# Reading an antibody interface on a *Pseudomonas* pilotin

The starting design is an antibody Fv set against the strands and adjoining loops of the type 3 secretion system pilotin of *Pseudomonas aeruginosa*. All structures, and all judgments of whether binding rises, falls or holds, are computed rather than measured.

Target: QPAPMSPKVTVGGSVGGVSLQARQAQLRLRLYAVVQGRMQTIAERRYRVSGLPLRYAFDLEVDRLEGEALYLRTELSWVGVAAVQASAWQQVAAGVDERVRLVRRDCFPNCTAARPEERSGND

Starting design: VH: QVQLQESGPGLVKPSQTLSLTCSFSGFSLSTGIVAIGWIRQPSGKGLEWLAHILWDDDKDYNPSLKSRLTISKDTSKNQVSLKITSVTAADTAVYFCAHIDMIRRTVDYWGQGTLVTVSS VL: DIQMTQSTSSLSASVGDRVTITCRASQSIENSLNWYQQKPGKAVKLLIYYASKLQSGVPSRFSGSGSGTDYTLTISSLQQEDFATYFCQQFLIYHLTFGQGTKLEIK

A model of the two together, with the target as the first chain:
């Protein structure tokens, strides 16, 4: 079993960059690190929101992340609709207020085709 | 020393499928947030982005051409391929493979391009 | 989609001139604008990103400015090697679009 007490740090900030216009949405945030030469998801958060900006946070154990570059993938979809409407990639660091500015897909706000859920399976 | 090299048929007849391959080196799709994309330029005209693909198979396509485009990758060979179905003379162009930095949002390295002519 | 317009298709100038090339977006693009240089037979080269940031290895005579819908590329003292076609490009959305290009020619 791992040690029961490890110091923790926070990766967090706000998500914005699009208007929800009173629609209900889900934000899926995935935090990645490069582990043994490959991008791996190390944490995930999901939020249901009716407006932006949203404040988000990951509380992470320091000893698992020391020296690693961290990357954040943020995806917005409408409640009841699987298709991603807007998303963003960015590099992030613990202890920094990391603002996410979503990038709209061309079909925004009416995207209907879901992206594959197994994006890292082709490594 | 990022390098990208396009390979294509040179000449394609109308209604056929155009297949292009990009071979790349000097970076890995699995260690950064990078896409490989395709951009074309008809003779004497502007640049048109076609598609791009990331390591996790996340893709985006030019919506005006989306029904005719398929982008795919072979990570074991460091290759990305593009297919364009039902070609016409309007598809005659120089085709570029490009390295796209998804964090900076730049098309930061381009291949030399390969000419594809669609003619009967 | 977001249309990018370079109203001048061709521009004549002499070595040493200050040159300004303009680009307009059909909607605000929040400085998500890049500039590229293309010479015949050569790979396209990134010059400026995020409206005003100079790409590594690009001479300091190149600069970018603008905001909202209106952007400019400036070459402060034109050199012989700067005669080329220049494109602007937006990356605000996942439908990347380019301006039609401005060809810079010897006067």
């Amino acid at each position: 079993q791992p040690a029961p007490m490890s110091p923790k740090v926070t990766v967090g900030g706000s998500v914005g960059g699009v208007s929800l216009q009173a629609r209900q949405a889900q934000l899926r945030l995935r935090l990645y690190a490069v582990v043994q030469g490959r991008m791996q998801t190390i944490a995930e958060r999901r939020y249901r929101v009716s407006g932006l900006p949203l404040r988000y946070a990951f509380d992470l154990e320091v000893d698992r992340l020391e020296g690693e570059a961290l990357y954040l993938r943020t995806e917005l979809s409408w409640v009841g609709v699987a298709a991603v409407q807007a998303s963003a990639w960015q590099q992030v660091a613990a202890g920094v207020d990391e603002r996410v500015r979503l990038v709209r897909r061309d079909c925004f706000p009416n995207c209907t085709a879901a992206r594959p859920e197994e994006r890292s399976g082709n490594d | 020393q990022v390098q990208l090299q396009e390979s294509g048929p040179g000449l394609v007849k109308p209604s056929q499928t155009l297949s292009l391959t990009c071979s790349f080196s000097g970076f890995s799709l699995s260690t950064g947030i990078v896409a490989i994309g395709w951009i074309r330029q008809p003779s004497g005209k502007g640049l048109e982005w076609l598609a791009h693909i990331l390591w996790d198979d996340d893709k985006d396509y030019n919506p005006s051409l989306k029904s005719r485009l398929t982008i795919s990758k072979d990570t074991s060979k460091n290759q990305v391929s593009l297919k364009i179905t039902s070609v016409t003379a309007a598809d005659t162009a120089v085709y570029f493979c490009a390295h796209i930095d998804m964090i900076r949002r730049t098309v930061d390295y381009w291949g030399q391009g390969t000419l594809v002519t669609v003619s009967s | 989609d977001i249309q990018m317009t370079q109203s001048t298709s061709s521009l004549s100038a002499s070595v040493g001139d200050r040159v300004t090339i303009t680009c307009r977006a059909s909607q605000s693009i929040e400085n998500s604008l890049n500039w590229y240089q293309q010479k015949p037979g050569k790979a396209v080269k990134l010059l400026i990103y995020y409206a005003s940031k100079l790409q590594s290895g690009v001479p300091s005579r190149f600069s970018g400015s603008g905001s909202g819908t209106d952007y400019t590329l400036t070459i402060s003292s034109l050199q012989q090697e700067d005669f080329a076609t220049y494109f602007c490009q937006q990356f605000l959305i996942y439908h990347l679009t380019f301006g039609q290009g401005t060809k810079l020619e010897i006067k």

Numbering is sequential along each chain. Antibody residues are marked heavy or light, and unmarked residues belong to the target.

Heavy Ile33, Leu54, Trp55 and Ile103 cover a hydrophobic patch formed by target Met39, Tyr71 and Trp89. Light CDR3 follows the target loop from Val103 to Asp106. Backbone hydrogen bonds join heavy Ser30 to Met39 and light Tyr94 to Arg104. Each round modifies the reference, meaning the best design so far.

## The rim and the light CDR3 contact

Round 1 tests heavy p.Thr31Ser + light p.Leu92Tyr. The threonine rests on Gly37, while the leucine grazes target Val103 and Arg104. The pair is predicted to benefit binding and becomes the reference. Light Tyr92 lies against Arg101, heavy Ser31 makes only faint contacts, and heavy Ile103 gains contact with Trp89. An aromatic ring suits arginine's flat charged group, which may explain the gain, though neither substitution is tested alone.

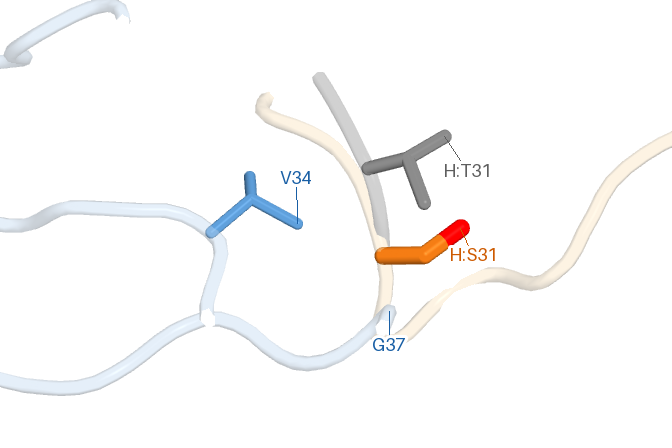
Heavy p.Thr31Ser near target Val34 and Gly37, with the old side chain gray, the new one orange and target residues blue. These views use one predicted model apiece and draw its polar contacts as dashes; the text follows the consensus of the predictions, so the two can differ.

Round 2 tests heavy p.Asp58Glu + light p.Ile93Asn. The aspartate forms a salt bridge with Arg73, and the isoleucine brushes target Val103 and Arg104. When these enter the reference, predicted binding weakens, so neither is kept. The glutamate reaches target Arg73, Arg105 and Arg115 but also approaches Glu75 and Glu117, while the asparagine meets target Val103. The antibody shifts, and light Tyr94 loses its backbone bond. That loss and charge repulsion may outweigh the added salt bridges.

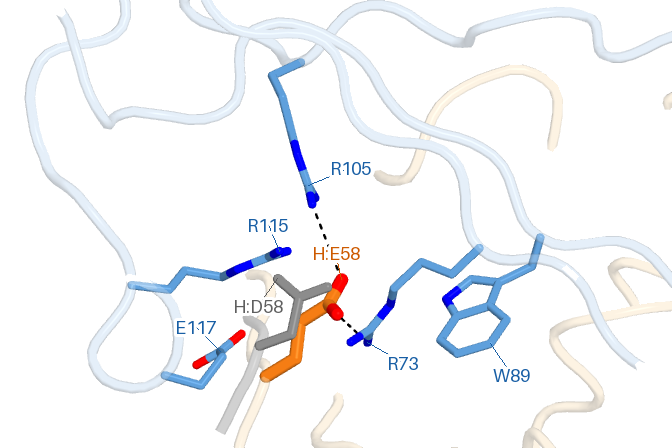
Heavy p.Asp58Glu with target Arg73, Trp89, Arg105, Arg115 and Glu117.

Round 3 combines heavy p.Asp56Thr + light p.Tyr94Phe. The aspartate pairs with Arg73; the tyrosine lies against target Val103 and Arg105 and bonds to the Arg104 backbone. Built into the reference, they greatly loosen modelled binding and are dropped. The threonine only skims Trp89 and Asp123. The phenylalanine keeps the packing, but the antibody moves and the backbone bond disappears. Losing both polar anchors is a plausible cause.

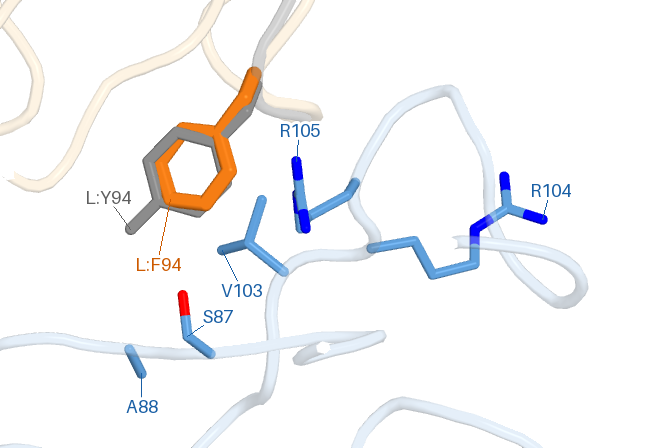
Light p.Tyr94Phe with target Ser87, Val103, Arg104 and Arg105.

## The hydrophobic patch and its neighbors

Round 4 tests heavy p.Ile33Val + p.Ile103Val. The first isoleucine contacts Met39, Tyr71 and Trp89, the second Trp89 and Gln90. Computed target engagement improves, giving a new reference. Both valines touch Tyr71 and Trp89, heavy Val103 retains Gln90, and heavy Met102 now reaches Trp89. Valine is one carbon smaller but still branched, so the loops may settle more comfortably against the rings.

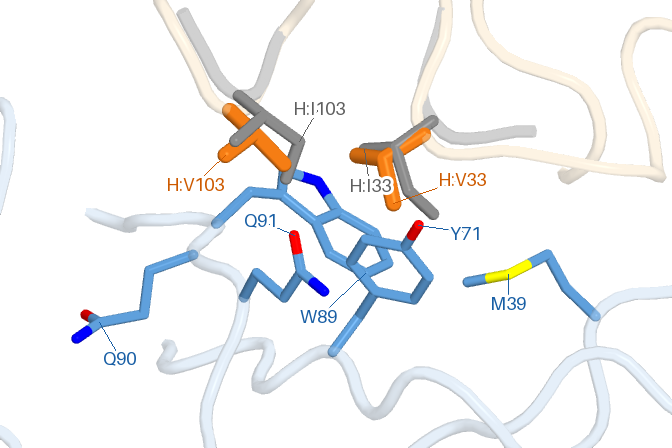
Heavy p.Ile33Val + p.Ile103Val with target Met39, Tyr71, Trp89 and Gln90.

Round 5 pairs heavy p.Arg105Gln + light p.Ile93Asn. The arginine rests on target Val103 near the like-charged Arg101, and the isoleucine rests on Arg104. The predicted change in binding is a slight decrease, and the reference stands. Both new amides make only glancing contact, and heavy Asp60 loses its salt bridge to target Arg105. These losses apparently cost a little more than relieving the repulsion saves.

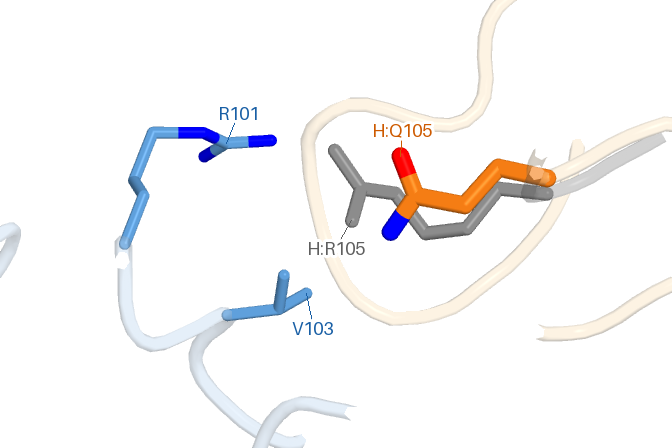
Heavy p.Arg105Gln beside target Arg101 and Val103.

Round 6 tests heavy p.Trp55Phe + p.Met102Pro. The tryptophan covers Tyr32, Met39 and Trp89, and the methionine also touches Trp89. The pair is predicted to harm binding and is set aside. Both new residues still meet Trp89, but the phenylalanine misses Tyr32, and heavy Asp56 and Asp60 lose salt bridges. Proline restricts the backbone and may strain heavy CDR3, although this round cannot separate the two substitutions.

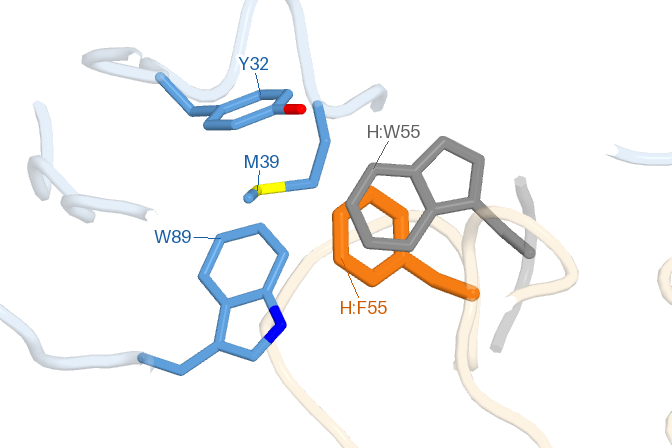
Heavy p.Trp55Phe with target Tyr32, Met39 and Trp89.

Round 7 introduces heavy p.Gly32Leu + p.Val33Ile. The glycine just reaches Met39, and the valine sits on Tyr71 and Trp89. With these in the reference, predicted binding is much weaker, and both are discarded. The isoleucine adds Met39, which the leucine merely grazes. Heavy CDR3 loses contacts with Tyr71 and Trp89, and heavy Asp58 parts from Arg73. Heavy position 32 may need glycine's small size or flexibility, and restoring the isoleucine may add to the cost.

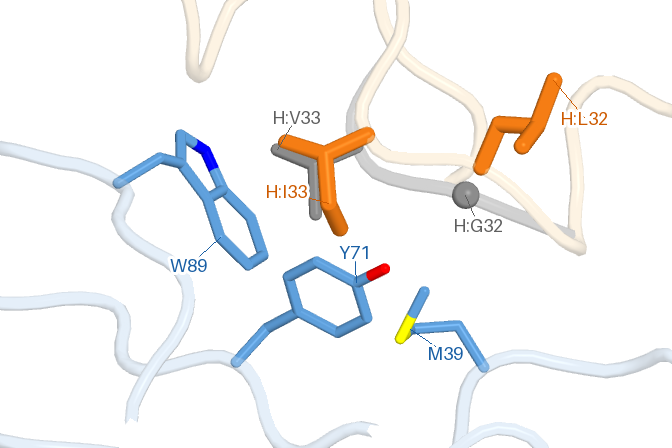
Heavy p.Gly32Leu + p.Val33Ile with target Met39, Tyr71 and Trp89.

Round 8 tests heavy p.Val33Phe + p.Val103Ile. Both valines contact Tyr71 and Trp89, and the second also meets Gln90. These substitutions sharply loosen modelled binding and are not kept. The isoleucine retains the same partners, while the phenylalanine spreads to Tyr32, Met39 and Arg73. However, heavy Trp55 loses Trp89, and light Glu30 loses its salt bridge to Arg101. The large ring probably gains its contacts by crowding its neighbors.

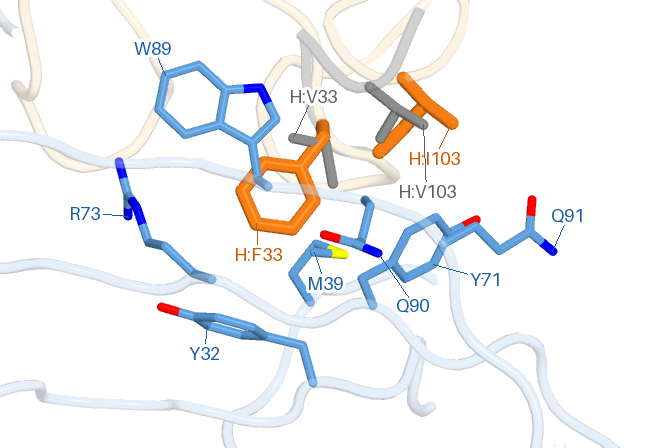
Heavy p.Val33Phe + p.Val103Ile with target Tyr32, Met39, Tyr71, Arg73, Trp89 and Gln90.

Round 9 combines heavy p.Trp55Phe + p.Thr106Ser. The tryptophan touches Tyr32, Met39 and Trp89, whereas the threonine has no lasting target contact. Computed engagement improves, and this design becomes the reference. The phenylalanine keeps those partners, the serine stays off the target, and heavy Met102 leaves Trp89. The contacts do not explain the gain. Since round 6 includes the same phenylalanine, its proline now looks the likelier liability.

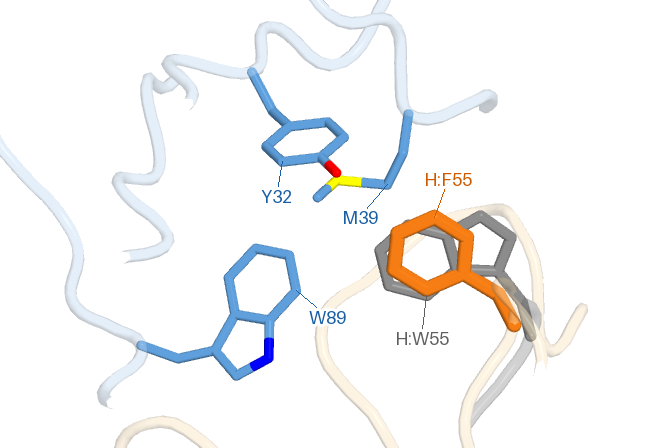
Heavy p.Trp55Phe beside target Tyr32, Met39 and Trp89.

## Along heavy CDR1 and CDR2

Round 10 tests heavy p.Lys59Asp + p.Asp60Glu. The old residues form salt bridges with target Glu117 and Arg105, respectively. Essentially no change in binding is predicted, so the reference stays. Heavy Glu60 keeps its bridge, while heavy Asp59 finds no consistent partner, and some packing on the hydrophobic patch is lost. The Glu117 bridge seems dispensable, perhaps because water competes for those charges.

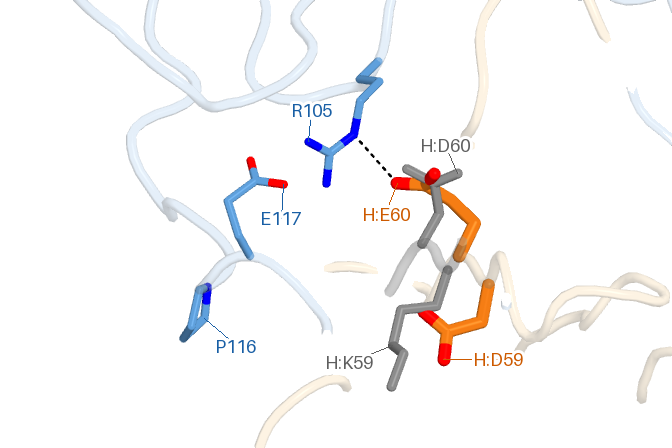
Heavy p.Lys59Asp + p.Asp60Glu with target Arg105, Pro116 and Glu117.

Round 11 pairs heavy p.Ser31Trp + p.Lys59Gln. The serine rests on Gly37, and the lysine bridges to Glu117. For predicted binding the pair is inconsequential, and it is not carried forward. The tryptophan only brushes Val34, Gly37 and Met39, and the glutamine skims target Arg105 and Arg115. Heavy Ser30 gains a hydrogen bond to the Gly37 backbone, and heavy Asp56 a salt bridge to Arg115. Either both positions are tolerant or gains offset losses.

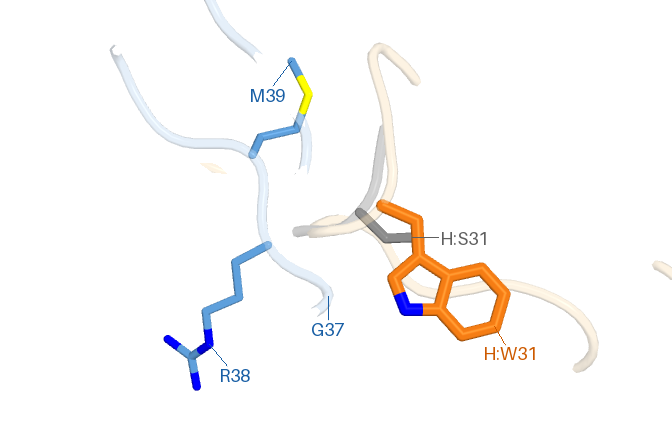
Heavy p.Ser31Trp near target Gly37, Arg38 and Met39.

Round 12 introduces heavy p.Gly32Val + p.Phe55Tyr. The glycine grazes Met39, and the phenylalanine covers Tyr32, Met39 and Trp89. When both enter the reference, modelled binding weakens, and they are dropped. The valine adds no contact. The tyrosine keeps Trp89 and hydrogen-bonds to Asp123 but leaves Tyr32 and Met39. Its hydroxyl may draw the ring off the patch, and replacing glycine may disturb the loop, as suspected in round 7.

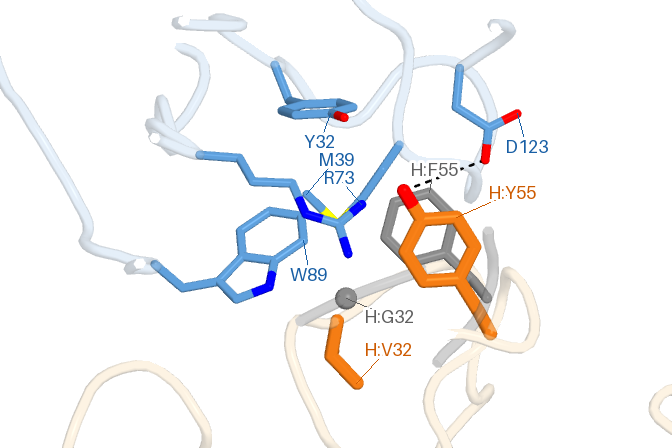
Heavy p.Gly32Val + p.Phe55Tyr with target Tyr32, Met39, Trp89 and Asp123.

Round 13 tests heavy p.Ser30Trp + light p.Glu30Asp. The serine makes the backbone bond to Met39, and the glutamate pairs with Arg101. The substitutions roughly preserve predicted binding, leaving the reference in place. Both interactions survive, and the tryptophan adds contacts with Arg38 and Ser120, while heavy Val33 loses Met39. A bond made through the backbone can evidently accommodate very different side chains.

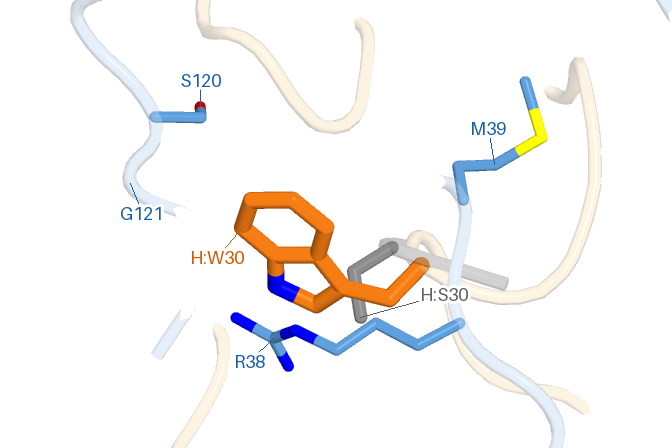
Heavy p.Ser30Trp with target Arg38, Met39, Ser120 and Gly121.

Round 14 combines heavy p.Ser30Glu + p.Asp60Tyr. The serine bonds to the Met39 backbone, and the aspartate bridges to target Arg105. Computed engagement is reduced, so the reference holds. The glutamate keeps the backbone bond and pairs with Arg38. The tyrosine lies against target Arg105 and hydrogen-bonds to it, while heavy Val103 loses Tyr71 and Trp89. The missing charge at heavy position 60 and the poorer central packing may both contribute.

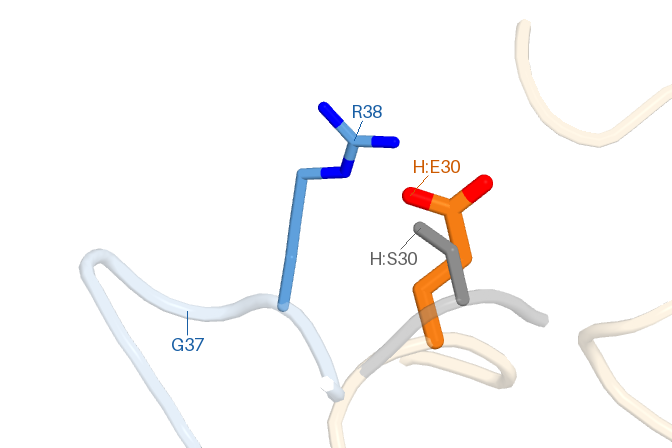
Heavy p.Ser30Glu beside target Gly37 and Arg38.

## The whole interface

The best design is that of round 9, predicted to bind far better than the start. It carries heavy p.Thr31Ser + p.Ile33Val + p.Trp55Phe + p.Ile103Val + p.Thr106Ser and light p.Leu92Tyr.

Final design: VH: QVQLQESGPGLVKPSQTLSLTCSFSGFSLSSGVVAIGWIRQPSGKGLEWLAHILFDDDKDYNPSLKSRLTISKDTSKNQVSLKITSVTAADTAVYFCAHIDMVRRSVDYWGQGTLVTVSS VL: DIQMTQSTSSLSASVGDRVTITCRASQSIENSLNWYQQKPGKAVKLLIYYASKLQSGVPSRFSGSGSGTDYTLTISSLQQEDFATYFCQQFYIYHLTFGQGTKLEIK

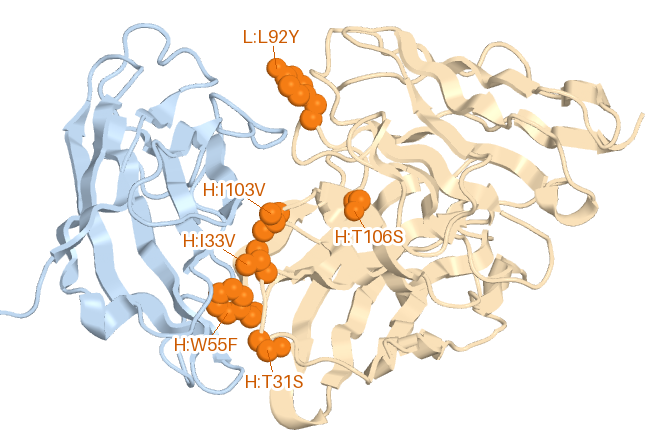
The final complex, with the target pale blue, the antibody pale orange and side chains that differ from the start as orange spheres.

Because substitutions come in pairs, preferences at single positions remain inferences. The predictions favor closely fitted hydrophobic residues over target Tyr32, Met39, Tyr71 and Trp89: valines at heavy 33 and 103, and phenylalanine at heavy 55, accompanied by heavy Ser106. Around that center, they favor acidic residues facing arginines, with heavy Asp58 at target Arg73, heavy Asp60 or Glu60 at target Arg105, and light Glu30 or Asp30 joining light Tyr92 at target Arg101. They also favor keeping the backbone bonds from heavy 30 and light Tyr94.

Heavy 30, 31 and 59 appear to tolerate varied side chains. The predictions disfavor combinations that replace heavy Gly32, enlarge heavy Val33, or place tyrosine at heavy 55 or 60, proline at heavy 102 or asparagine at light 93. Above all, they favor preserving the central fit and the backbone pairing over adding contacts that disturb either.